Substitutions in an antibody Fv directed at a Bacillaceae group-specific protein

The target was a group-specific protein from Bacillaceae, or possibly one domain of it: MGRNKYEGSWIESNFIEIDWMLSKENLVELLKSVVNGTSQFTHQQICNWCDKHYTDETELDGEKLYDVLEDISTQWDLYLTNTYTLKELQHMDFSKVKLPIEWFERWVGELS

The starting binder was an antibody Fv: VH: QITLKESGPTLVKPTQTLTLTCTFSGFSIGTGPDFYSWIRQPPGKALEWLASISGYNLKAYNPSLKSRLTVTKDTSKNQVVLTMTNMDPVDTATYYCARFEQGAFAYWGQGTLVTVSS VL: DIQMTQSPSSLSTSVGDRVTITCRASQDISDDLAWYQQKPGKAPKLLIYDGSNLYSGVASRFSGSGSGTDFTFTISSLQPEDVATYFCQQVYRAPFTFGQGTKLEIK

Folding the sequences together gives this model.
Amino acid sequence: MGRNKYEGSWIESNFIEIDWMLSKENLVELLKSVVNGTSQFTHQQICNWCDKHYTDETELDGEKLYDVLEDISTQWDLYLTNTYTLKELQHMDFSKVKLPIEWFERWVGELS
Amino acid sequence: QITLKESGPTLVKPTQTLTLTCTFSGFSIGTGPDFYSWIRQPPGKALEWLASISGYNLKAYNPSLKSRLTVTKDTSKNQVVLTMTNMDPVDTATYYCARFEQGAFAYWGQGTLVTVSS
Amino acid sequence: DIQMTQSPSSLSTSVGDRVTITCRASQDISDDLAWYQQKPGKAPKLLIYDGSNLYSGVASRFSGSGSGTDFTFTISSLQPEDVATYFCQQVYRAPFTFGQGTKLEIK
């Protein structure tokens, strides 16, 4: 299958997934690292981690955690589609896309 | 040959939820950056884009309808599904699925007329 | 939202005539504009993408031009089978809005 249309930076970024288990503490750490400017992950990697865990999990204790995961995944999609054309989205390097820092601050606050 | 086929109810009562399915043949929707979309057309009126989903699960929604729309895909069935809540007679339209290619919607289903009335 | 204003809303002309339809965007959309043909009871058919590029299998009498806000669609010599409604669509920013259409008829 001609799956690797993104053989550039995007594909390499997707090969380096965040290997952290889902927990409130891990999500807060990822988000705070962006706020503090210390993150070792791209915004794409963090948002993909949230999307994966939201779509893979069905029930939860701490409904707030899953509400935040859903919001992060949704806002990532909205940012991309409100900022770029569909044509650009087909070919762009998502590893360079950065969301507003104040969104991360809000999400940290929601998990407190 | 790539084909798209919409399926679902043709008559819906006000306040009910509409679920439409687009079945793709001739290629797999499972991966990639291509967008699969829902577009509607009320009788005698302009086309209105509703939602898109990519093979990588990137989703976009018409902001005026976002609270009512959900688009998902089922890779194993090669299907894209639209759910639209709280239907109203003004939502009576032909609903199309379409695939975005080369800067435009190059592939369209035949469309399905959905009538919303009591 | 980006509004697409299409003109004229209807047009009646003769076989062999040149047809011109315009589409104006409420803001700069670069060349991210498509033109479609739609016949009664049928889905739209893509004719032109990126403002000026002819889609594969589309007759060469169809053309498009323009960028930014002002776009023109042309049929160089109208044929009987070209009776249809024609729509522009911007694909620059969601929501990806369509023009209201131009109904083309033959006298």
């Amino acid at each position: 299958m001609g799956r690797n249309k993104y053989e550039g930076s995007w594909i390499e970024s997707n090969f380096i997934e965040i290997d952290w288990m889902l927990s409130k503490e891990n999500l807060v750490e990822l988000l705070k690292s962006v706020v503090n400017g210390t993150s070792q992950f791209t915004h794409q990697q963090i948002c993909n981690w949230c999307d994966k865990h939201y779509t893979d999990e069905t029930e939860l204790d701490g409904e707030k955690l899953y509400d935040v995961l859903e919001d992060i995944s949704t806002q990532w999609d909205l940012y991309l589609t409100n900022t770029y054309t569909l044509k650009e989205l087909q070919h762009m390097d998502f590893s360079k896309v950065k969301l507003p820092i104040e969104w991360f601050e809000r999400w940290v606050g929601e998990l407190s | 040959q790539i084909t798209l086929k919409e399926s679902g109810p043709t008559l819906v009562k006000p306040t009910q939820t509409l679920t439409l399915t687009c079945t793709f043949s001739g290629f797999s929707i499972g991966t990639g950056p291509d967008f699969y979309s829902w577009i509607r057309q009320p009788p005698g009126k302009a086309l209105e884009w509703l939602a898109s989903i990519s093979g990588y699960n990137l989703k976009a929604y018409n902001p005026s309808l976002k609270s009512r729309l959900t688009v998902t895909k089922d890779t194993s069935k090669n299907q894209v599904v639209l759910t639209m809540t709280n239907m109203d007679p003004v939502d009576t339209a032909t609903y199309y699925c379409a695939r975005f290619e080369q800067g435009a919607f190059a592939y369209w289903g035949q469309g399905t007329l959905v009538t919303v009335s009591s | 939202d980006i509004q697409m204003t299409q003109s004229p809303s209807s047009l009646s002309t003769s076989v062999g005539d040149r047809v011109t339809i315009t589409c104006r965007a409420s803001q700069d959309i670069s060349d991210d504009l498509a033109w479609y043909q739609q016949k009664p009871g049928k889905a739209p058919k893509l004719l032109i993408y990126d403002g000026s590029n002819l889609y594969s299998g589309v007759a060469s009498r169809f053309s498009g031009s323009g960028s930014g806000t002002d776009f023109t669609f042309t049929i160089s010599s109208l044929q009987p089978e070209d009776v249809a409604t024609y729509f522009c669509q911007q694909v620059y920013r969601a929501p990806f809005t369509f023009g209201q259409g131009t109904k083309l008829e033959i006298k």

Binder residues carry the prefix H: (heavy chain) or L: (light chain), and target residues carry none. Numbering runs sequentially along each chain rather than by an antibody scheme. Every structure and binding effect described here was computed, not measured.

In the starting model, much of the site lay between Asp77 and Gln90. CDR-H2 placed H:Leu58 against Asp77, Leu80 and Leu89, while H:Phe35, H:Phe100 and L:Phe96 gathered around Leu86. The neighbouring Lys87 formed salt bridges with L:Asp31, L:Asp32 and L:Asp50. Near the target's amino terminus, Tyr6 met H:Pro33 and H:Tyr56, and the latter also reached Trp10. Each mutant was made from, and compared with, the best design at that point, called the template.

(1) The first mutant carried serine in place of L:Ala94, a CDR-L3 residue that grazed Thr81. The predicted effect was that binding became neither stronger nor weaker, and the template stood. Serine made the same marginal contact, which suggested that its hydroxyl had found no useful partner.

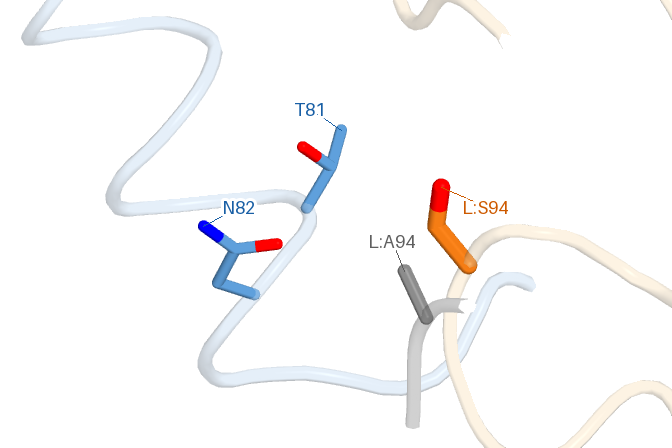
Serine in place of L:Ala94 near Thr81 and Asn82, with the old side chain gray, the new one orange and target residues blue. Dashes in these pictures mark polar contacts in a single prediction; the text follows the consensus of the predictions, so the two can differ.

(2) Asparagine was put in place of L:Arg93, which hydrogen-bonded from CDR-L3 to the backbone of Thr83 and lay against Tyr84. This mutant was expected to bind about as well as the template and was not kept. Asparagine made no lasting contact with the target, so the arginine's interactions probably brought little net benefit.

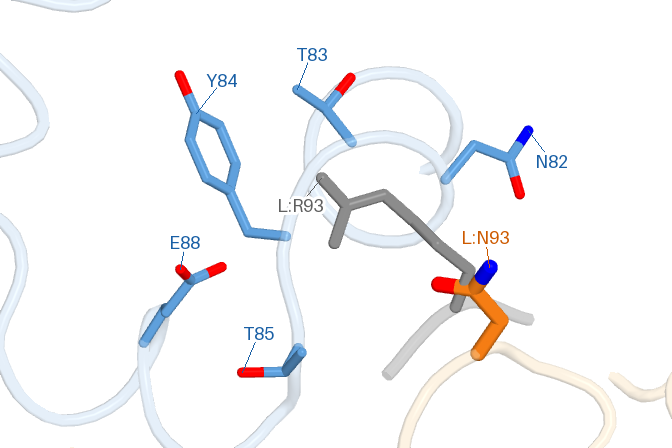
Asparagine in place of L:Arg93, shown with Asn82, Thr83 and Tyr84.

(3) Phenylalanine was examined in place of H:Tyr56, a CDR-H2 residue resting on Tyr6 and Trp10. Computed binding was essentially unaffected, and tyrosine stayed. The new ring lay against Trp10 and the target's Phe94, implying that aromatic packing here did not depend on the hydroxyl.

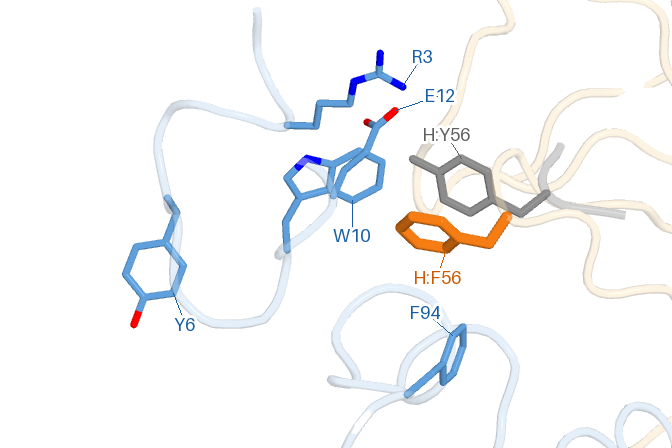
Phenylalanine in place of H:Tyr56, shown with the target's Tyr6, Trp10 and Phe94.

(4) Asparagine was introduced in place of H:Leu58, which sat against Asp77, Leu80 and Leu89. The modelled interaction weakened, and leucine was retained. The mutant could not be placed reliably on the target, so its contacts were unknown. A polar amide would plausibly suit the two target leucines poorly, despite being close to leucine in size.

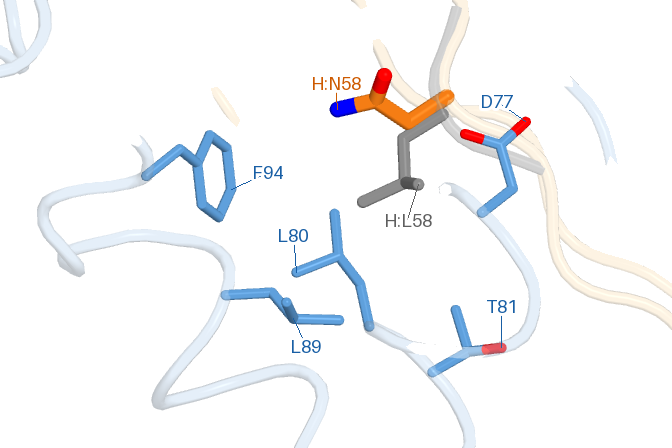
Asparagine in place of H:Leu58, laid onto the template's pose beside Asp77, Leu80 and Leu89.

(5) This mutant combined histidine in place of H:Tyr56, which contacted Tyr6 and Trp10, with serine in place of H:Ala60, which contacted Thr81 from the same loop. Its predicted grip neither tightened nor loosened, and neither substitution was kept. Histidine still met Trp10, serine only brushed Thr81, and H:Pro33 lost contact with Tyr6. A smaller ring on Trp10 appeared sufficient, at least in this pairing.

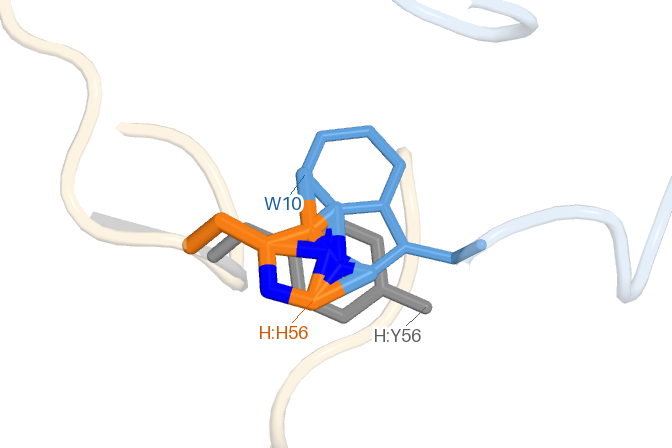
Histidine in place of H:Tyr56 beside Trp10, with the template laid onto the mutant's pose.

(6) Tyrosine was considered in place of both H:Phe35, which lay against Leu86, Leu89 and Gln90, and H:Lys59, whose backbone hydrogen-bonded to Asp77. The pair greatly worsened predicted binding and was discarded. No dependable arrangement of the complex emerged. A hydroxyl may have been unwelcome beside the target leucines, or a positive charge may have been missed near Asp77, but the two effects could not be separated.

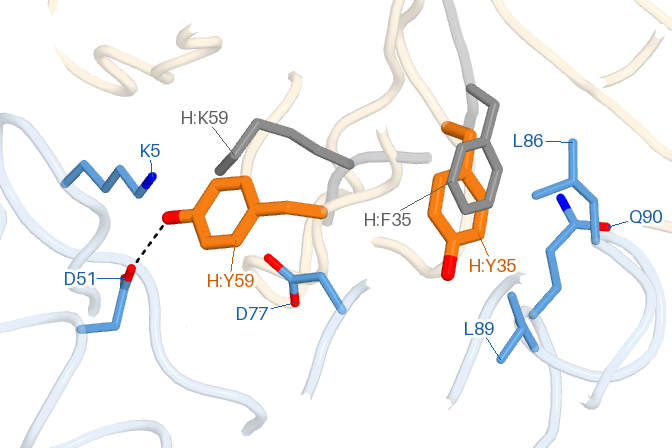
Tyrosines in place of H:Phe35 and H:Lys59, shown with Asp51, Asp77, Leu86, Leu89 and Gln90.

(7) Glutamate was put in place of H:Gln102, a CDR-H3 residue without a persistent target contact. The predicted effect was stronger binding, and this mutant became the template. Glutamate formed a hydrogen bond to His91. A carboxylate is a stronger acceptor than an amide of similar shape, which may have helped in this version of the loop.

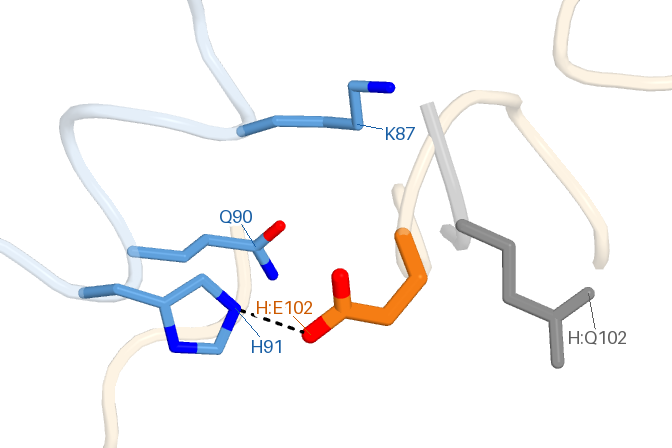
Glutamate in place of H:Gln102, shown with Lys87, Gln90 and His91.

(8) Tyrosine was tested in place of L:Asp32, which formed a salt bridge from CDR-L1 to Lys87. The mutant was expected to bind about as tightly as the template, which was left unchanged. The ring settled against Thr85. That packing may have offset the lost charge pair, particularly with other light-chain aspartates still available to Lys87.

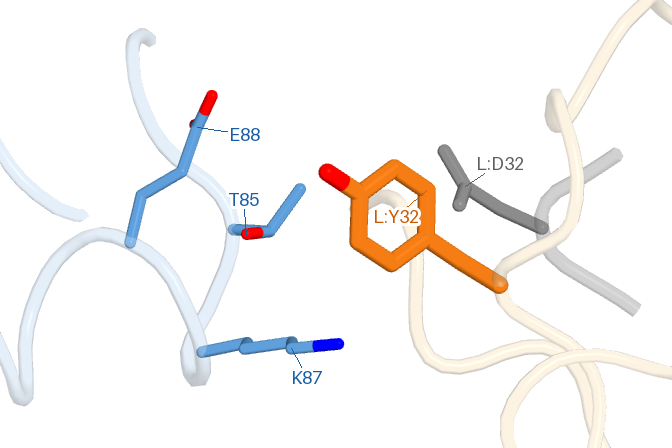
Tyrosine in place of L:Asp32, shown with Thr85, Lys87 and Glu88.

(9) Tryptophan was examined in place of the same L:Asp32, the partner of Lys87. Computed binding was diminished, and aspartate stayed. The model gave no trustworthy picture of the new contacts. Since tyrosine had been tolerated, the bulk or shape of the indole was a likelier cause than loss of the charge alone.

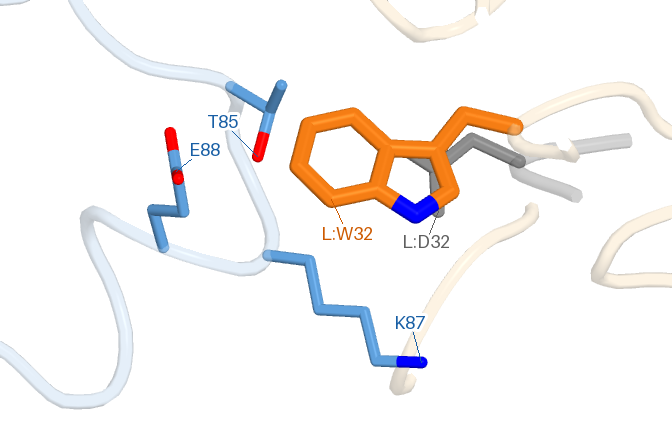
Tryptophan in place of L:Asp32, shown with Thr85, Lys87 and Glu88.

(10) Asparagine was introduced in place of H:Leu58 in the current template, where leucine contacted Asp77, Leu80, Thr81 and Leu89. The modelled interaction weakened sharply, and the mutant was set aside. Its position on the target was again uncertain. A loss in both backgrounds supported the inference that this patch preferred a nonpolar side chain to an amide that would have to shed water.

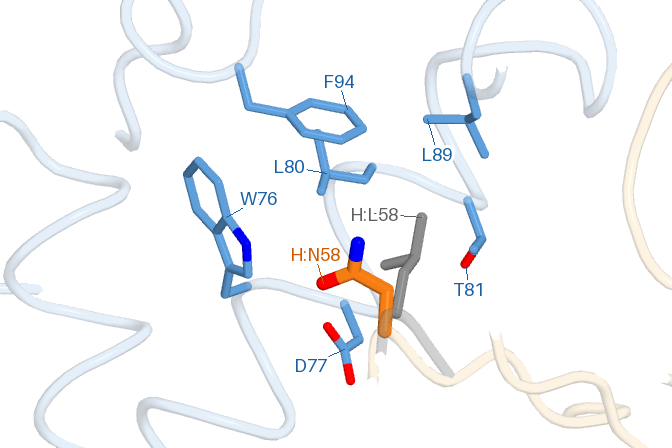
Asparagine in place of H:Leu58, laid onto the template's pose beside Asp77, Leu80, Thr81 and Leu89.

(11) This mutant carried aspartate in place of H:Thr31, a CDR-H1 residue in glancing contact with Ile11. Its predicted hold on the target was neither tighter nor looser, and threonine was retained. Aspartate found no stable partner, as might be expected at an edge where a charge can remain in water.

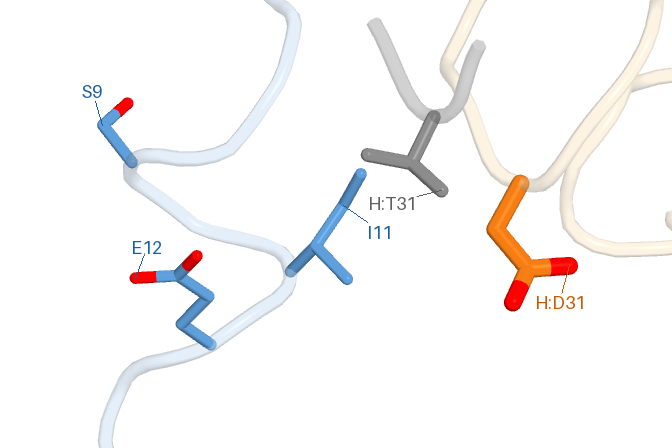
Aspartate in place of H:Thr31, shown with Ser9, Ile11 and Glu12.

(12) Two CDR-H3 substitutions were considered together: leucine in place of H:Phe100, which rested on Leu86 and Gln90, and glycine in place of H:Ala104, which had no regular target contact. They greatly improved predicted binding, and both entered the template. Leucine kept the contact with Leu86, while glycine made none. Elsewhere, H:Pro33 gained packing against Trp10 and a hydrogen bond from its backbone to Gln90, and H:Lys59 gained a salt bridge to Asp77. H:Asp34 lost its hydrogen bond to Gln90, and H:Phe35 lost contact with Leu89 and Gln90. A less bulky, more pliable CDR-H3 may have let the neighbouring loops settle differently, although neither substitution could be credited alone.

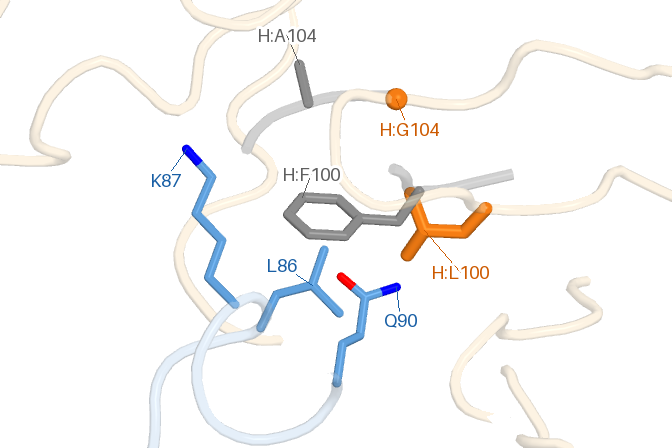
Leucine in place of H:Phe100 and glycine in place of H:Ala104, shown with Leu86, Lys87 and Gln90.

(13) Threonine was put in place of H:Glu102, which by now lay against Lys87. The computed effect was that binding grew neither stronger nor weaker, so glutamate remained. Threonine only skimmed Lys5, Gln90 and His91. The earlier bond to His91 was already absent from this template, which perhaps explained why the carboxylate could be spared.

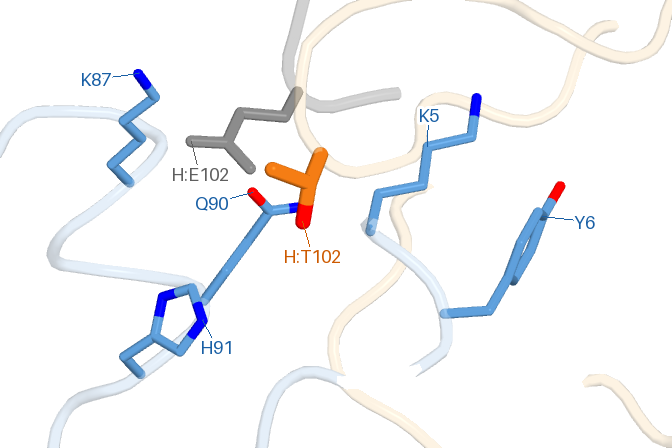
Threonine in place of H:Glu102, shown with Lys5, Lys87, Gln90 and His91.

(14) Asparagine was tested in place of L:Asp32, which both lay against Lys87 and paired with its charge. The mutant was expected to bind about as well as the template and was not carried forward. Asparagine preserved the packing and hydrogen-bonded to Lys87, while H:Tyr56 lost contact with Trp10. A neutral acceptor evidently could stand in for this one aspartate.

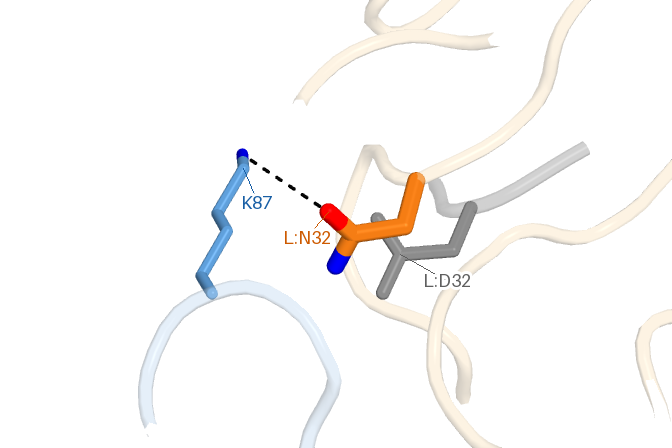
Asparagine in place of L:Asp32, shown with Lys87.

(15) Serine was examined in place of H:Glu102, whose contact was still Lys87. Modelled binding was largely unaffected, and the template stood. Serine made only faint contact with Leu86, Lys87 and Gln90. Together with threonine, it suggested that this position now accepted small polar residues as readily as glutamate.

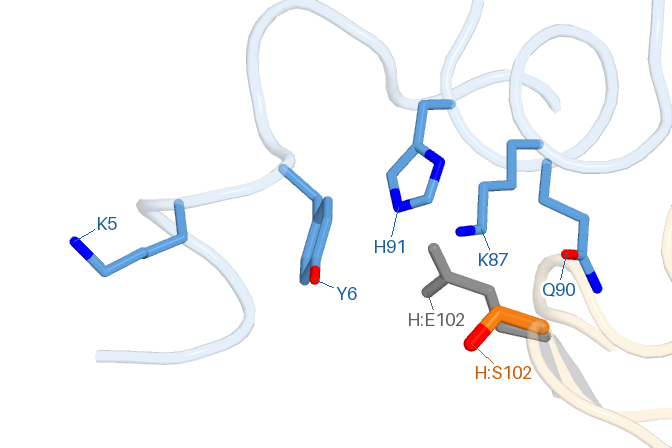
Serine in place of H:Glu102, shown with Lys5, Lys87, Gln90 and His91.

(16) Phenylalanine was introduced in place of L:Ala94, which had no consistent target contact in this template. The predicted interaction strengthened, and the mutant became the template. The ring packed against Thr81 and Leu89, and H:Glu102 gained a contact with Tyr6. A large nonpolar side chain probably spanned a gap that alanine, like the serine tried earlier, was too short to fill.

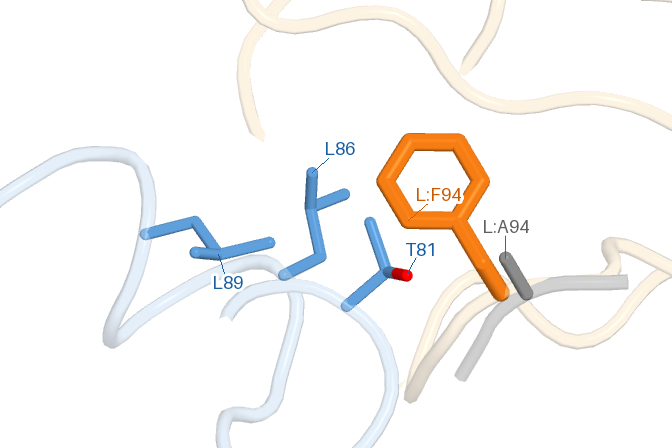
Phenylalanine in place of L:Ala94, shown with Thr81, Leu86 and Leu89.

(17) This mutant carried tyrosine in place of L:Asp50, which formed a salt bridge from CDR-L2 to Lys87. Its computed grip neither tightened nor loosened, and aspartate was kept. Tyrosine lay against the same lysine. A ring can engage both the hydrocarbon stem and the charge of lysine, which may have compensated for the missing bridge.

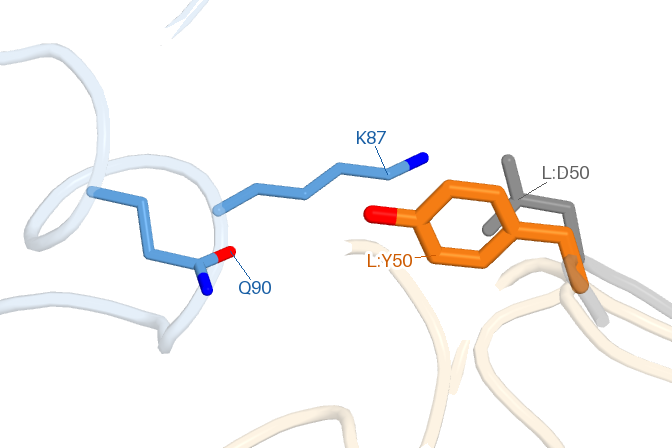
Tyrosine in place of L:Asp50, shown with Lys87 and Gln90.

(18) Arginine in place of H:Phe35, which contacted Leu86 from CDR-H1, was considered alongside glycine in place of H:Glu101, which grazed Gly2, Arg3 and Asn4 from CDR-H3. The pair worsened predicted binding and was not kept. The binder shifted on the target, with arginine against Trp10 and Leu86 and glycine just reaching Tyr6 and Gln90. L:Arg93 gained a hydrogen bond to the backbone of Thr83, but H:Pro33 no longer packed against Gln90, nor H:Glu102 against Tyr6. A charge beside Leu86, a looser CDR-H3, or both could have been responsible.

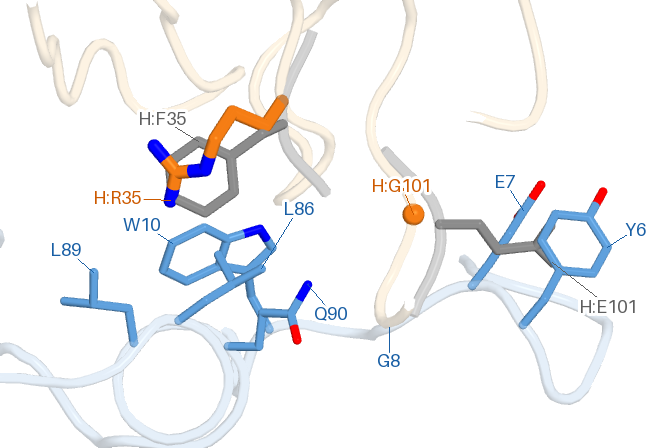
Arginine in place of H:Phe35 and glycine in place of H:Glu101, shown with Tyr6, Trp10, Leu86 and Gln90.

The best design overall was mutant 16, which was predicted to bind far better than the starting Fv and whose interface was modelled with confidence. It carried leucine in place of H:Phe100, glutamate in place of H:Gln102, glycine in place of H:Ala104 and phenylalanine in place of L:Ala94.

Its sequence was: VH: QITLKESGPTLVKPTQTLTLTCTFSGFSIGTGPDFYSWIRQPPGKALEWLASISGYNLKAYNPSLKSRLTVTKDTSKNQVVLTMTNMDPVDTATYYCARLEEGGFAYWGQGTLVTVSS VL: DIQMTQSPSSLSTSVGDRVTITCRASQDISDDLAWYQQKPGKAPKLLIYDGSNLYSGVASRFSGSGSGTDFTFTISSLQPEDVATYFCQQVYRFPFTFGQGTKLEIK

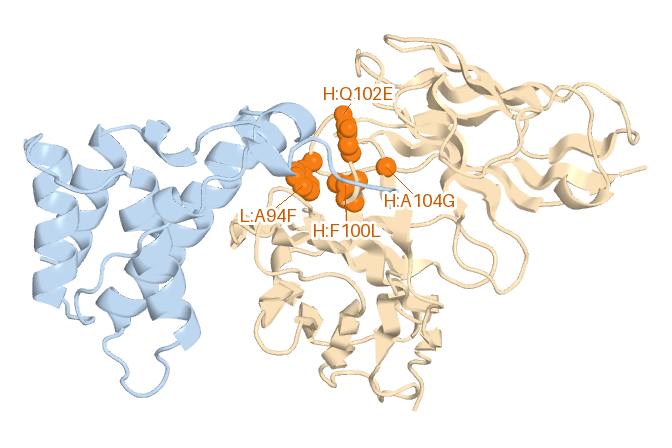
The whole final complex, with the target pale blue, the binder pale orange and the side chains that differ from the start as orange spheres.

Taken together, the predictions favoured nonpolar cover for the target's helical Leu80, Leu86 and Leu89. H:Leu58 served Leu80 and Leu89, a large ring at L:Phe94 reached Thr81 and Leu89, and H:Phe35, H:Leu100 and L:Phe96 surrounded Leu86. Bulk was not uniformly preferred, since the smaller H:Leu100 and H:Gly104 were strongly favoured as a pair. H:Tyr56 met the target's aromatic Trp10, Phe15 and Phe94, and other rings had been tolerated at that position in the starting background.

Around this core, the favoured design matched the target's charges. H:Lys59 paired with Asp51 and Asp77, H:Glu102 with Lys5, and L:Asp31, L:Asp32 and L:Asp50 with Lys87. The acidic positions tested singly allowed some latitude, as H:Glu102, L:Asp32 and L:Asp50 each accepted certain neutral replacements. The predictions argued against asparagine in place of H:Leu58 and tryptophan in place of L:Asp32. They also disfavoured both mutants with a more polar residue in place of H:Phe35, although each carried a second substitution that may have contributed to the loss.